# A nanobody CDR3 against 2-aminoethanethiol dioxygenase

The target, 2-aminoethanethiol dioxygenase from sand flies (Phlebotominae): MSVHFAKIAQQARQTFDPHNILQFATNFLSLQKLVDEMKFEDIQVNPEVLSRRSFDVPDKAPCTYIHIYECPIFSMNVFILAENYTMPLHDHPAMHGLLKCIGGRIKVQSFTSIASETAPSSKDMFPVHVNAPMDFNASSPAAVLTPNEGNFHEITAIAGGGPGAFFDILGPPYDSPLPPFGKRKCSYFRKINDLSGNWFLQKTPTPSHYFCDVIRITPDFLKDDD

The starting nanobody: QVQLQESGGGLVQAGGSLRLSCAASGNSISDYSVGWYRQAPGKERELVAGINSYGSTKYADSVKGRFTISRDNAKNTVYLQMNSLKPEDTAVYYCAVRPELRYSFPRAREYWGQGTQVTVSS

The two are predicted to dock like this:
Amino acid sequence: MSVHFAKIAQQARQTFDPHNILQFATNFLSLQKLVDEMKFEDIQVNPEVLSRRSFDVPDKAPCTYIHIYECPIFSMNVFILAENYTMPLHDHPAMHGLLKCIGGRIKVQSFTSIASETAPSSKDMFPVHVNAPMDFNASSPAAVLTPNEGNFHEITAIAGGGPGAFFDILGPPYDSPLPPFGKRKCSYFRKINDLSGNWFLQKTPTPSHYFCDVIRITPDFLKDDD
Amino acid sequence: QVQLQESGGGLVQAGGSLRLSCAASGNSISDYSVGWYRQAPGKERELVAGINSYGSTKYADSVKGRFTISRDNAKNTVYLQMNSLKPEDTAVYYCAVRPELRYSFPRAREYWGQGTQVTVSS
């Protein structure tokens, strides 16, 4: 891991530390500025993992997941998507997050839940605002998600750009408990358009085509901080 | 890239015992969760026993007290000891492994063996 990545990790700890909740907005902005400058080289892995040929081997998953770090208050990871592959639409319950493209080109299609006092329709659907799709490359600033905005997305490695790689920071991470929500698991959704042009998301089982080959690269300076 | 090979199946009389082995190659599975599954003709594949990377186990109700899952990380192998076998245990038995992740996202790739037949005669 580079010196710049060490700065990102240090700022992430400060940002998501619950003792620093009064400074969260200032700390998150500082974290965002550091993440905006992140490059693939900062994780110091063999760049062959970004190559088209790395996905042309028999039995390769459509996604490579690089596990960097997770603790009770945040996680840091890299995903590499095969060219033209879409990571399925999923949520980020009660999370703040940063998503930085670090290789190839990606399209992020995000959605924002429309708040309601009543339950969704009888088919477990809920209304969403469809945000404008965003194209990212390694020069683009990080995408931001919050508990209330852009917290549902699907991500595609754009054709012509080769495999698409992105880094994320999520806090709190999936499955960590957060009252009143309990253990927050990742859910997957399909998009539904009605006859009036309104959009809804409906929960689905995990898509059978979505799985990842796993790499772990936790740097020594993070290993004992759980 | 993990390849799995089951062995130890065969024909046994009711009340007998078999020990199934699942040998892994290509990568160490010491940090993987492992499951034994079975599928009888005309039925869905069901989980029989599981063991995580810490050695914690779980069993289907139909096999509790009769079957024991274990692992030998030095040999990169997982075992299913099946005692007091019944005709209804007749099935193809499969082992499957996946990298053990603490969080529900992302979905890690599963690796499956080709299966080994177990037939229990009455």

The site combined strand residues of the target, including Tyr65, Glu70, Phe79 and Cys212 to Val214, with loops bearing Asp175, Cys186 and Tyr210. The nanobody engaged it through CDR3. Residues are numbered sequentially along each chain, without an antibody numbering scheme. All structures and binding outcomes here were computed predictions, and none was measured. Each trial modified the current lead, initially the starting nanobody, and was compared with it.

## CDR3 and its flanking residues

Trial 1, S104N+R107M, ranked far worse. The binder's Ser104 had hydrogen-bonded to the target's Asp175 and Cys186 backbone, while Arg107 lay against Phe211 and bonded to the backbones of Pro207 and Cys212. The variant could not be placed reliably. Asparagine needs more room than serine and methionine lacks arginine's hydrogen-bond donors, so either may have contributed.

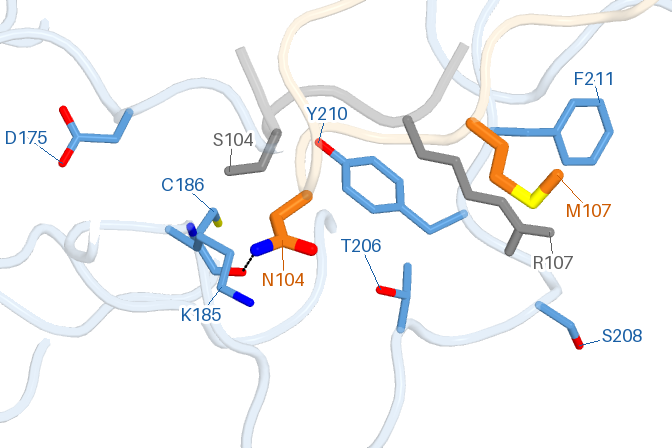
S104N+R107M is shown with old side chains in gray, new ones in orange and target residues, including Asp175, Cys186 and Phe211, in blue. In every panel, a dashed line is a polar contact in that particular model; the text counts only contacts that most of the models share.

In trial 2, L101N+F105Y+P106S+R107Y also ranked far worse. The binder's Leu101 and Pro106 had rested on the target's Tyr65, and Phe105 had occupied a pocket lined by Phe79, Met87, His90 and several tyrosines. No dependable binding geometry emerged. Making these nonpolar contacts more polar while also removing Arg107 plausibly disturbed too much at once.

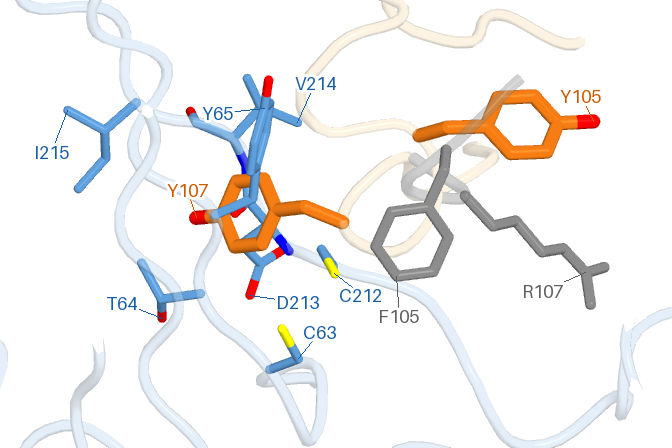
F105Y+R107Y is overlaid on the earlier design's pose, beside target Tyr65 and Cys212 to Ile215.

R102Y+Y103F+R107N+R109N, trial 3, ranked far worse than the current lead. The binder's Arg102 and Arg109 had formed salt bridges with the target's Glu70 and Asp213, respectively, and Tyr103 had lain against Glu70 and Pro173 to Asp175. The variant's position was uncertain. Losing three positive charges near acidic target residues was a possible cause.

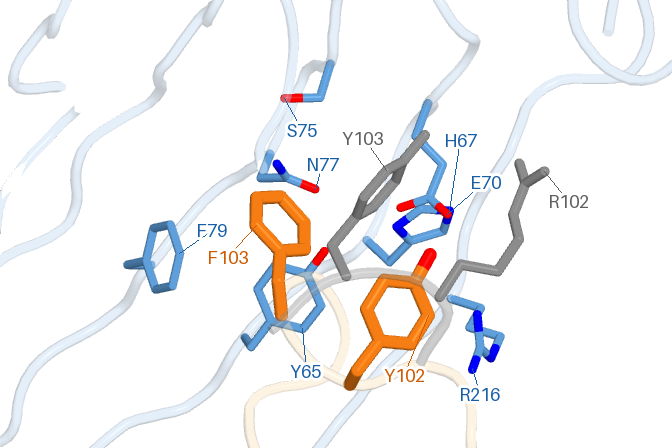
R102Y+Y103F is laid onto the earlier design's pose, with target Tyr65, His67 and Glu70.

Trial 4 tested Y103F+Y111R, which ranked worse. The binder lost the hydroxyl of Tyr103 and gained a charge at position 111, where tyrosine had only grazed the target's Asp213. With no trustworthy model of the complex, the contacts could not explain the decline.

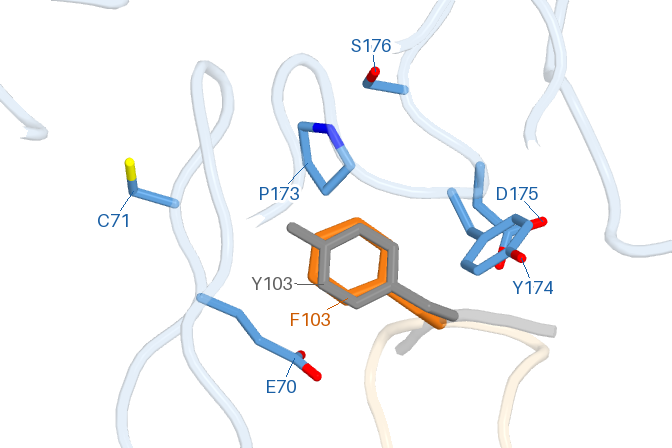
Y103F is shown near target Glu70, Pro173, Tyr174 and Asp175.

## The pocket and its rim

S33Y+F105R ranked better in trial 5 and became the current lead. Neither residue at CDR1 position 33 touched the target consistently. At position 105, arginine gave up phenylalanine's pocket contacts, instead forming a salt bridge with the target's Glu70 and hydrogen bonds to Tyr65 and Ser75. The binder's Leu101 also gained contact with Val214, and Ser104 with Tyr174 and Cys186. A long, positive side chain seemed to suit these polar surroundings, although an indirect effect of Tyr33 could not be excluded.

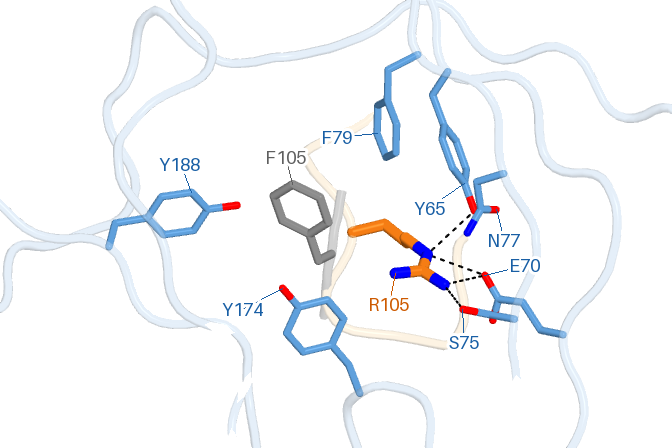
F105R is shown among target Tyr65, Glu70, Ser75 and Phe79.

Trial 6, Y103F+R105K+R107N+A108R, ranked far worse. In the current lead, Tyr103 and Ala108 made only marginal contact, whereas Arg105 and Arg107 both formed hydrogen bonds, the latter now with the target's Ser208 backbone as well as Cys212. The variant had no reliable placement. Lysine preserves charge but not arginine's flat array of donors, and asparagine is much shorter, though neither change was tested alone.

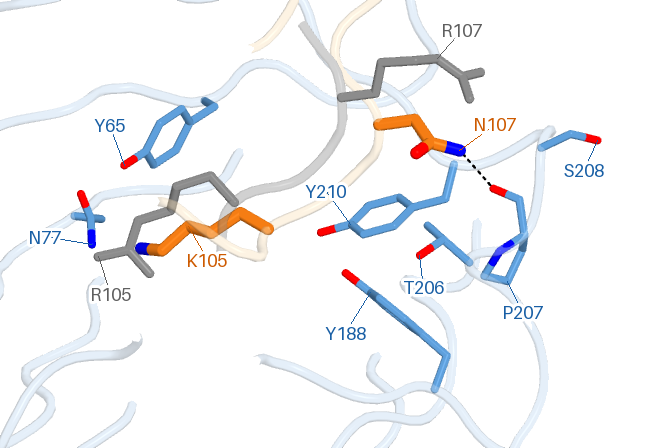
R105K+R107N is shown with target Tyr65, Asn77 and Thr206 to Ser208.

With P99D+S104A, trial 7 ranked worse. The binder's Asp99 kept proline's contact with the target's Val214 and added a salt bridge to Arg216. Ala104, however, merely brushed Tyr174, losing serine's bonds to Asp175 and Cys186. The bond from the binder's Glu100 to Arg216 also disappeared, as did Arg105's contacts with Tyr65. The new ion pair apparently did not offset these losses.

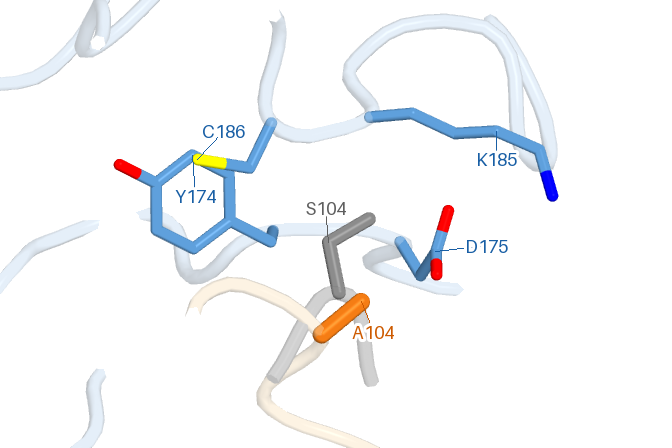
S104A is shown beside target Tyr174, Asp175, Lys185 and Cys186.

Trial 8 introduced S104G+R105F and ranked worse too. The binder's Gly104 replaced serine's network with a backbone hydrogen bond to the target's Tyr188. Phe105 lay against Tyr65, Phe79 and Tyr174 but could not keep arginine's salt bridge to Glu70. Aromatic packing seemed insufficient to replace the polar contacts of both positions.

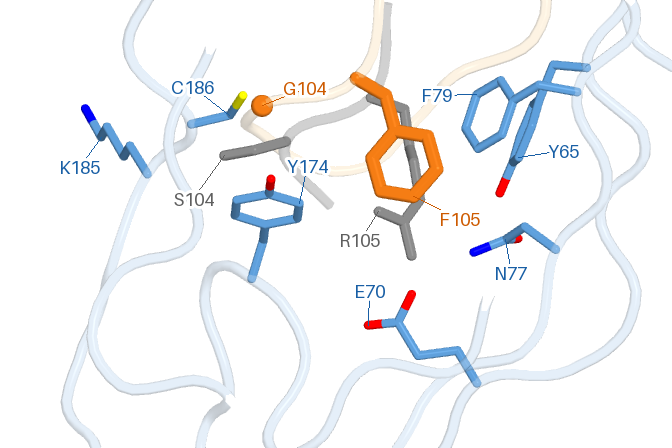
S104G+R105F is shown with target Tyr65, Glu70, Phe79 and Cys186.

## The CDR3 tip and the target strands

Y103F+S104Y+P106S+R109K ranked far worse in trial 9. The binder's Pro106 had fitted against the target's Phe79, Tyr210 and Cys212, and Arg109 had paired with Asp213. The variant's placement was unresolved. A bulky ring in place of Ser104, or a polar serine against that largely nonpolar patch, could have been responsible.

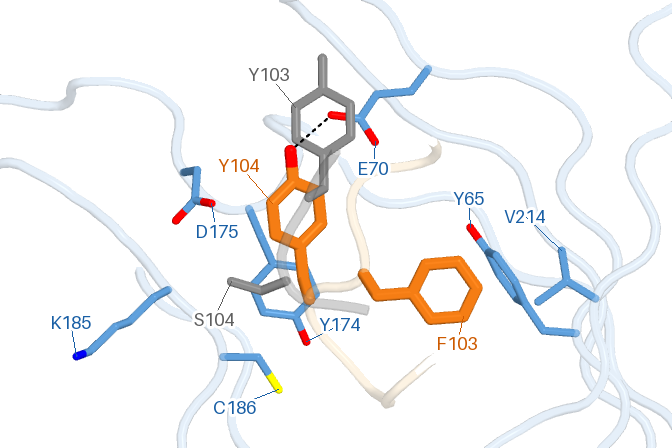
Y103F+S104Y is shown near target Tyr174, Asp175, Lys185 and Cys186.

Trial 10, D31E+R105L+P106Y+R107G, likewise ranked far worse. It lengthened the binder's Asp31, a salt-bridge partner of the target's Arg216, enlarged position 106 and removed the polar side chains of Arg105 and Arg107. No credible geometry resulted, so crowding and lost hydrogen bonds remained only possible explanations.

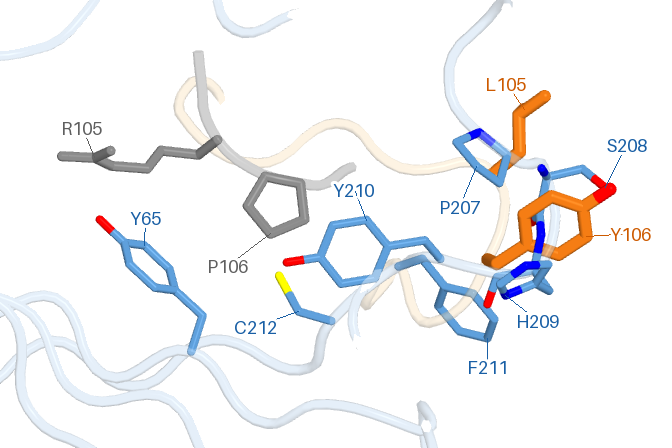
R105L+P106Y is superimposed on the earlier design's pose, with target Tyr65 and Pro207 to Cys212.

In trial 11, Y103N+P106V ranked better and was carried forward. The binder's Tyr103 had only skimmed the target's Asp175, and Asn103 made similarly light contacts over a wider area, including Asn77. Val106 kept proline's contacts with Phe79 and Cys212 and exchanged Tyr210 for Tyr65. Meanwhile, Arg105 gained the pocket residues Phe79, Met87 and His90, while losing its hydrogen bond to Tyr65. Less bulk at 103 and a freer backbone at 106 may together have let arginine settle into the pocket.

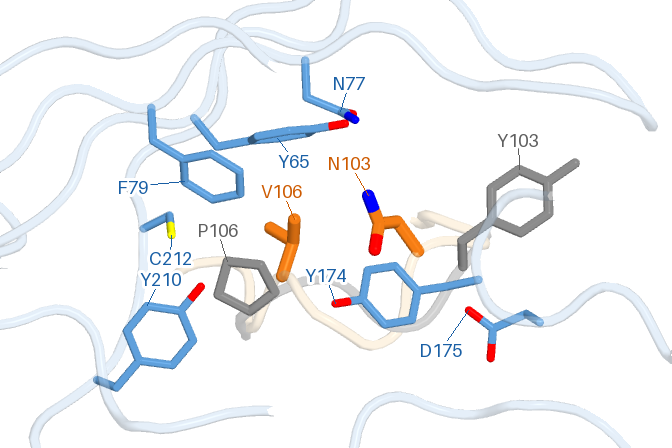
Y103N+P106V is shown among target Tyr65, Asn77, Phe79 and Cys212.

S104Q+R107D, trial 12, ranked far worse. The binder's Gln104 still hydrogen-bonded to the target's Asp175 and Cys186, though serine's backbone bond to Asp175 was gone. Asp107 retained the Phe211 contact and backbone pairing with Cys212, but lost arginine's bonds to the Thr206 and Pro207 backbones. Aspartate cannot donate hydrogen bonds to carbonyls, which probably mattered. New bonds from the binder's Asn103 to Tyr65 and Asn77 did not rescue the variant.

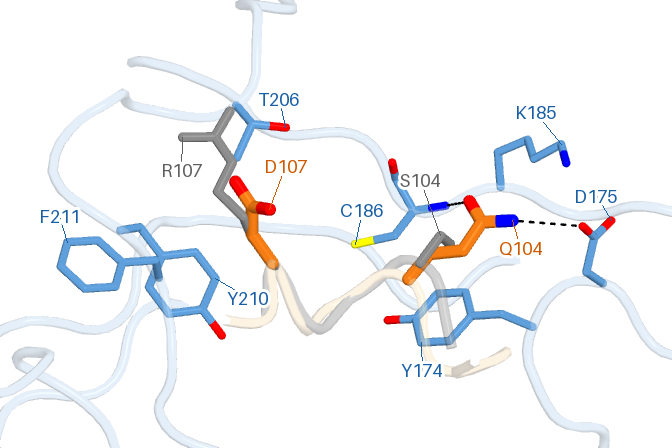
S104Q+R107D is shown with target Asp175, Cys186, Thr206 and Phe211.

## The strand edge and the pocket walls

Trial 13 combined V34A+P99A+A108P+E110I and ranked better, becoming the current lead. The binder's Ala99 touched the target's Val214 as proline had, and Pro108, like alanine, only grazed Cys212 and Val214. Positions 34 and 110 made no lasting contact before or after. The contacts did not explain the gain, which might have reflected loop shape or the removal of a negative charge.

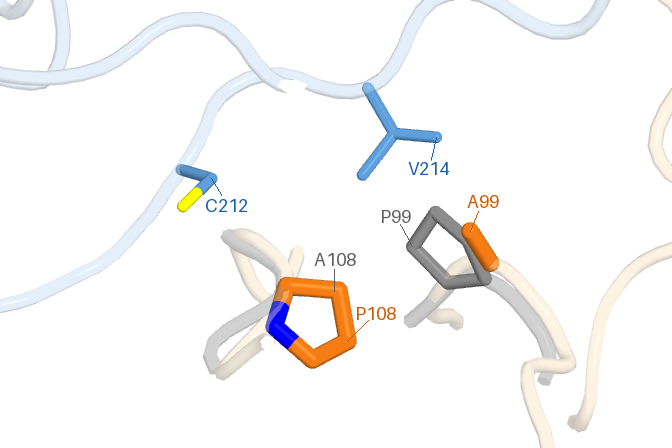
P99A+A108P is shown beside target Cys212 and Val214.

For trial 14, S104I+V106E ranked far worse. The binder's Ile104 touched the target's Cys186 and made a backbone bond to Tyr188, but lost serine's bonds to Asp175 and Cys186. Glu106 stayed against Tyr65 and Phe79 while losing Cys212. A nonpolar group now occupied a hydrogen-bonding position and a charge faced aromatic rings, both likely penalties.

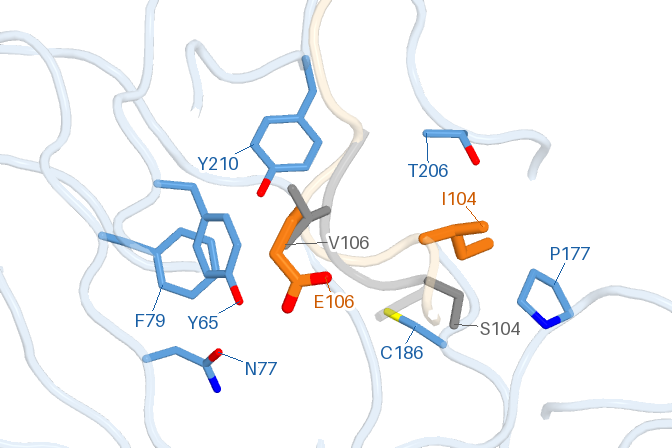
S104I+V106E is shown with target Tyr65, Phe79 and Cys186.

## The whole interface

The best design came from trial 13 and ranked far better than the start, with a confidently predicted interface. It carried S33Y+V34A+P99A+Y103N+F105R+P106V+A108P+E110I.

Its sequence: QVQLQESGGGLVQAGGSLRLSCAASGNSISDYYAGWYRQAPGKERELVAGINSYGSTKYADSVKGRFTISRDNAKNTVYLQMNSLKPEDTAVYYCAVRAELRNSRVRPRIYWGQGTQVTVSS

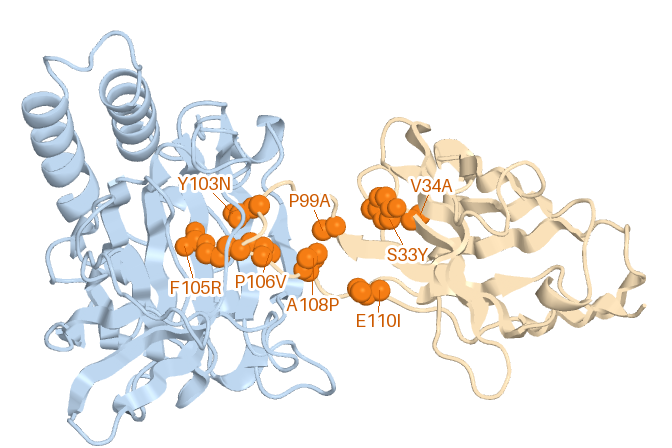
The final complex is shown with the target in pale blue, the binder in pale orange and side chains that differ from the start as orange spheres.

The predictions favored an interface carried by binder positions 104 to 107 and 109. Position 104 suited a small hydroxyl side chain, bonding to the target's Asp175 and Cys186. Position 105 suited arginine, which finally lay against Phe79, Met87 and His90 and formed a salt bridge with Asp168. Position 106 suited a compact nonpolar residue against Tyr65, Phe79 and Cys212. Arginines at 107 and 109 bonded to the Cys212 backbone and flanked Phe211, with Arg107 reaching the Pro207 backbone and Arg109 pairing with Asp213. In support, the binder's Leu101 covered Tyr65, His67 and Val214, and Asn103 bonded to Asn77.

The predictions argued against replacing Ser104, Arg107 or Arg109, and against polar, charged or bulky residues at 106. Because every trial combined mutations, these preferences were inferred from patterns across variants, and none was established for a single substitution.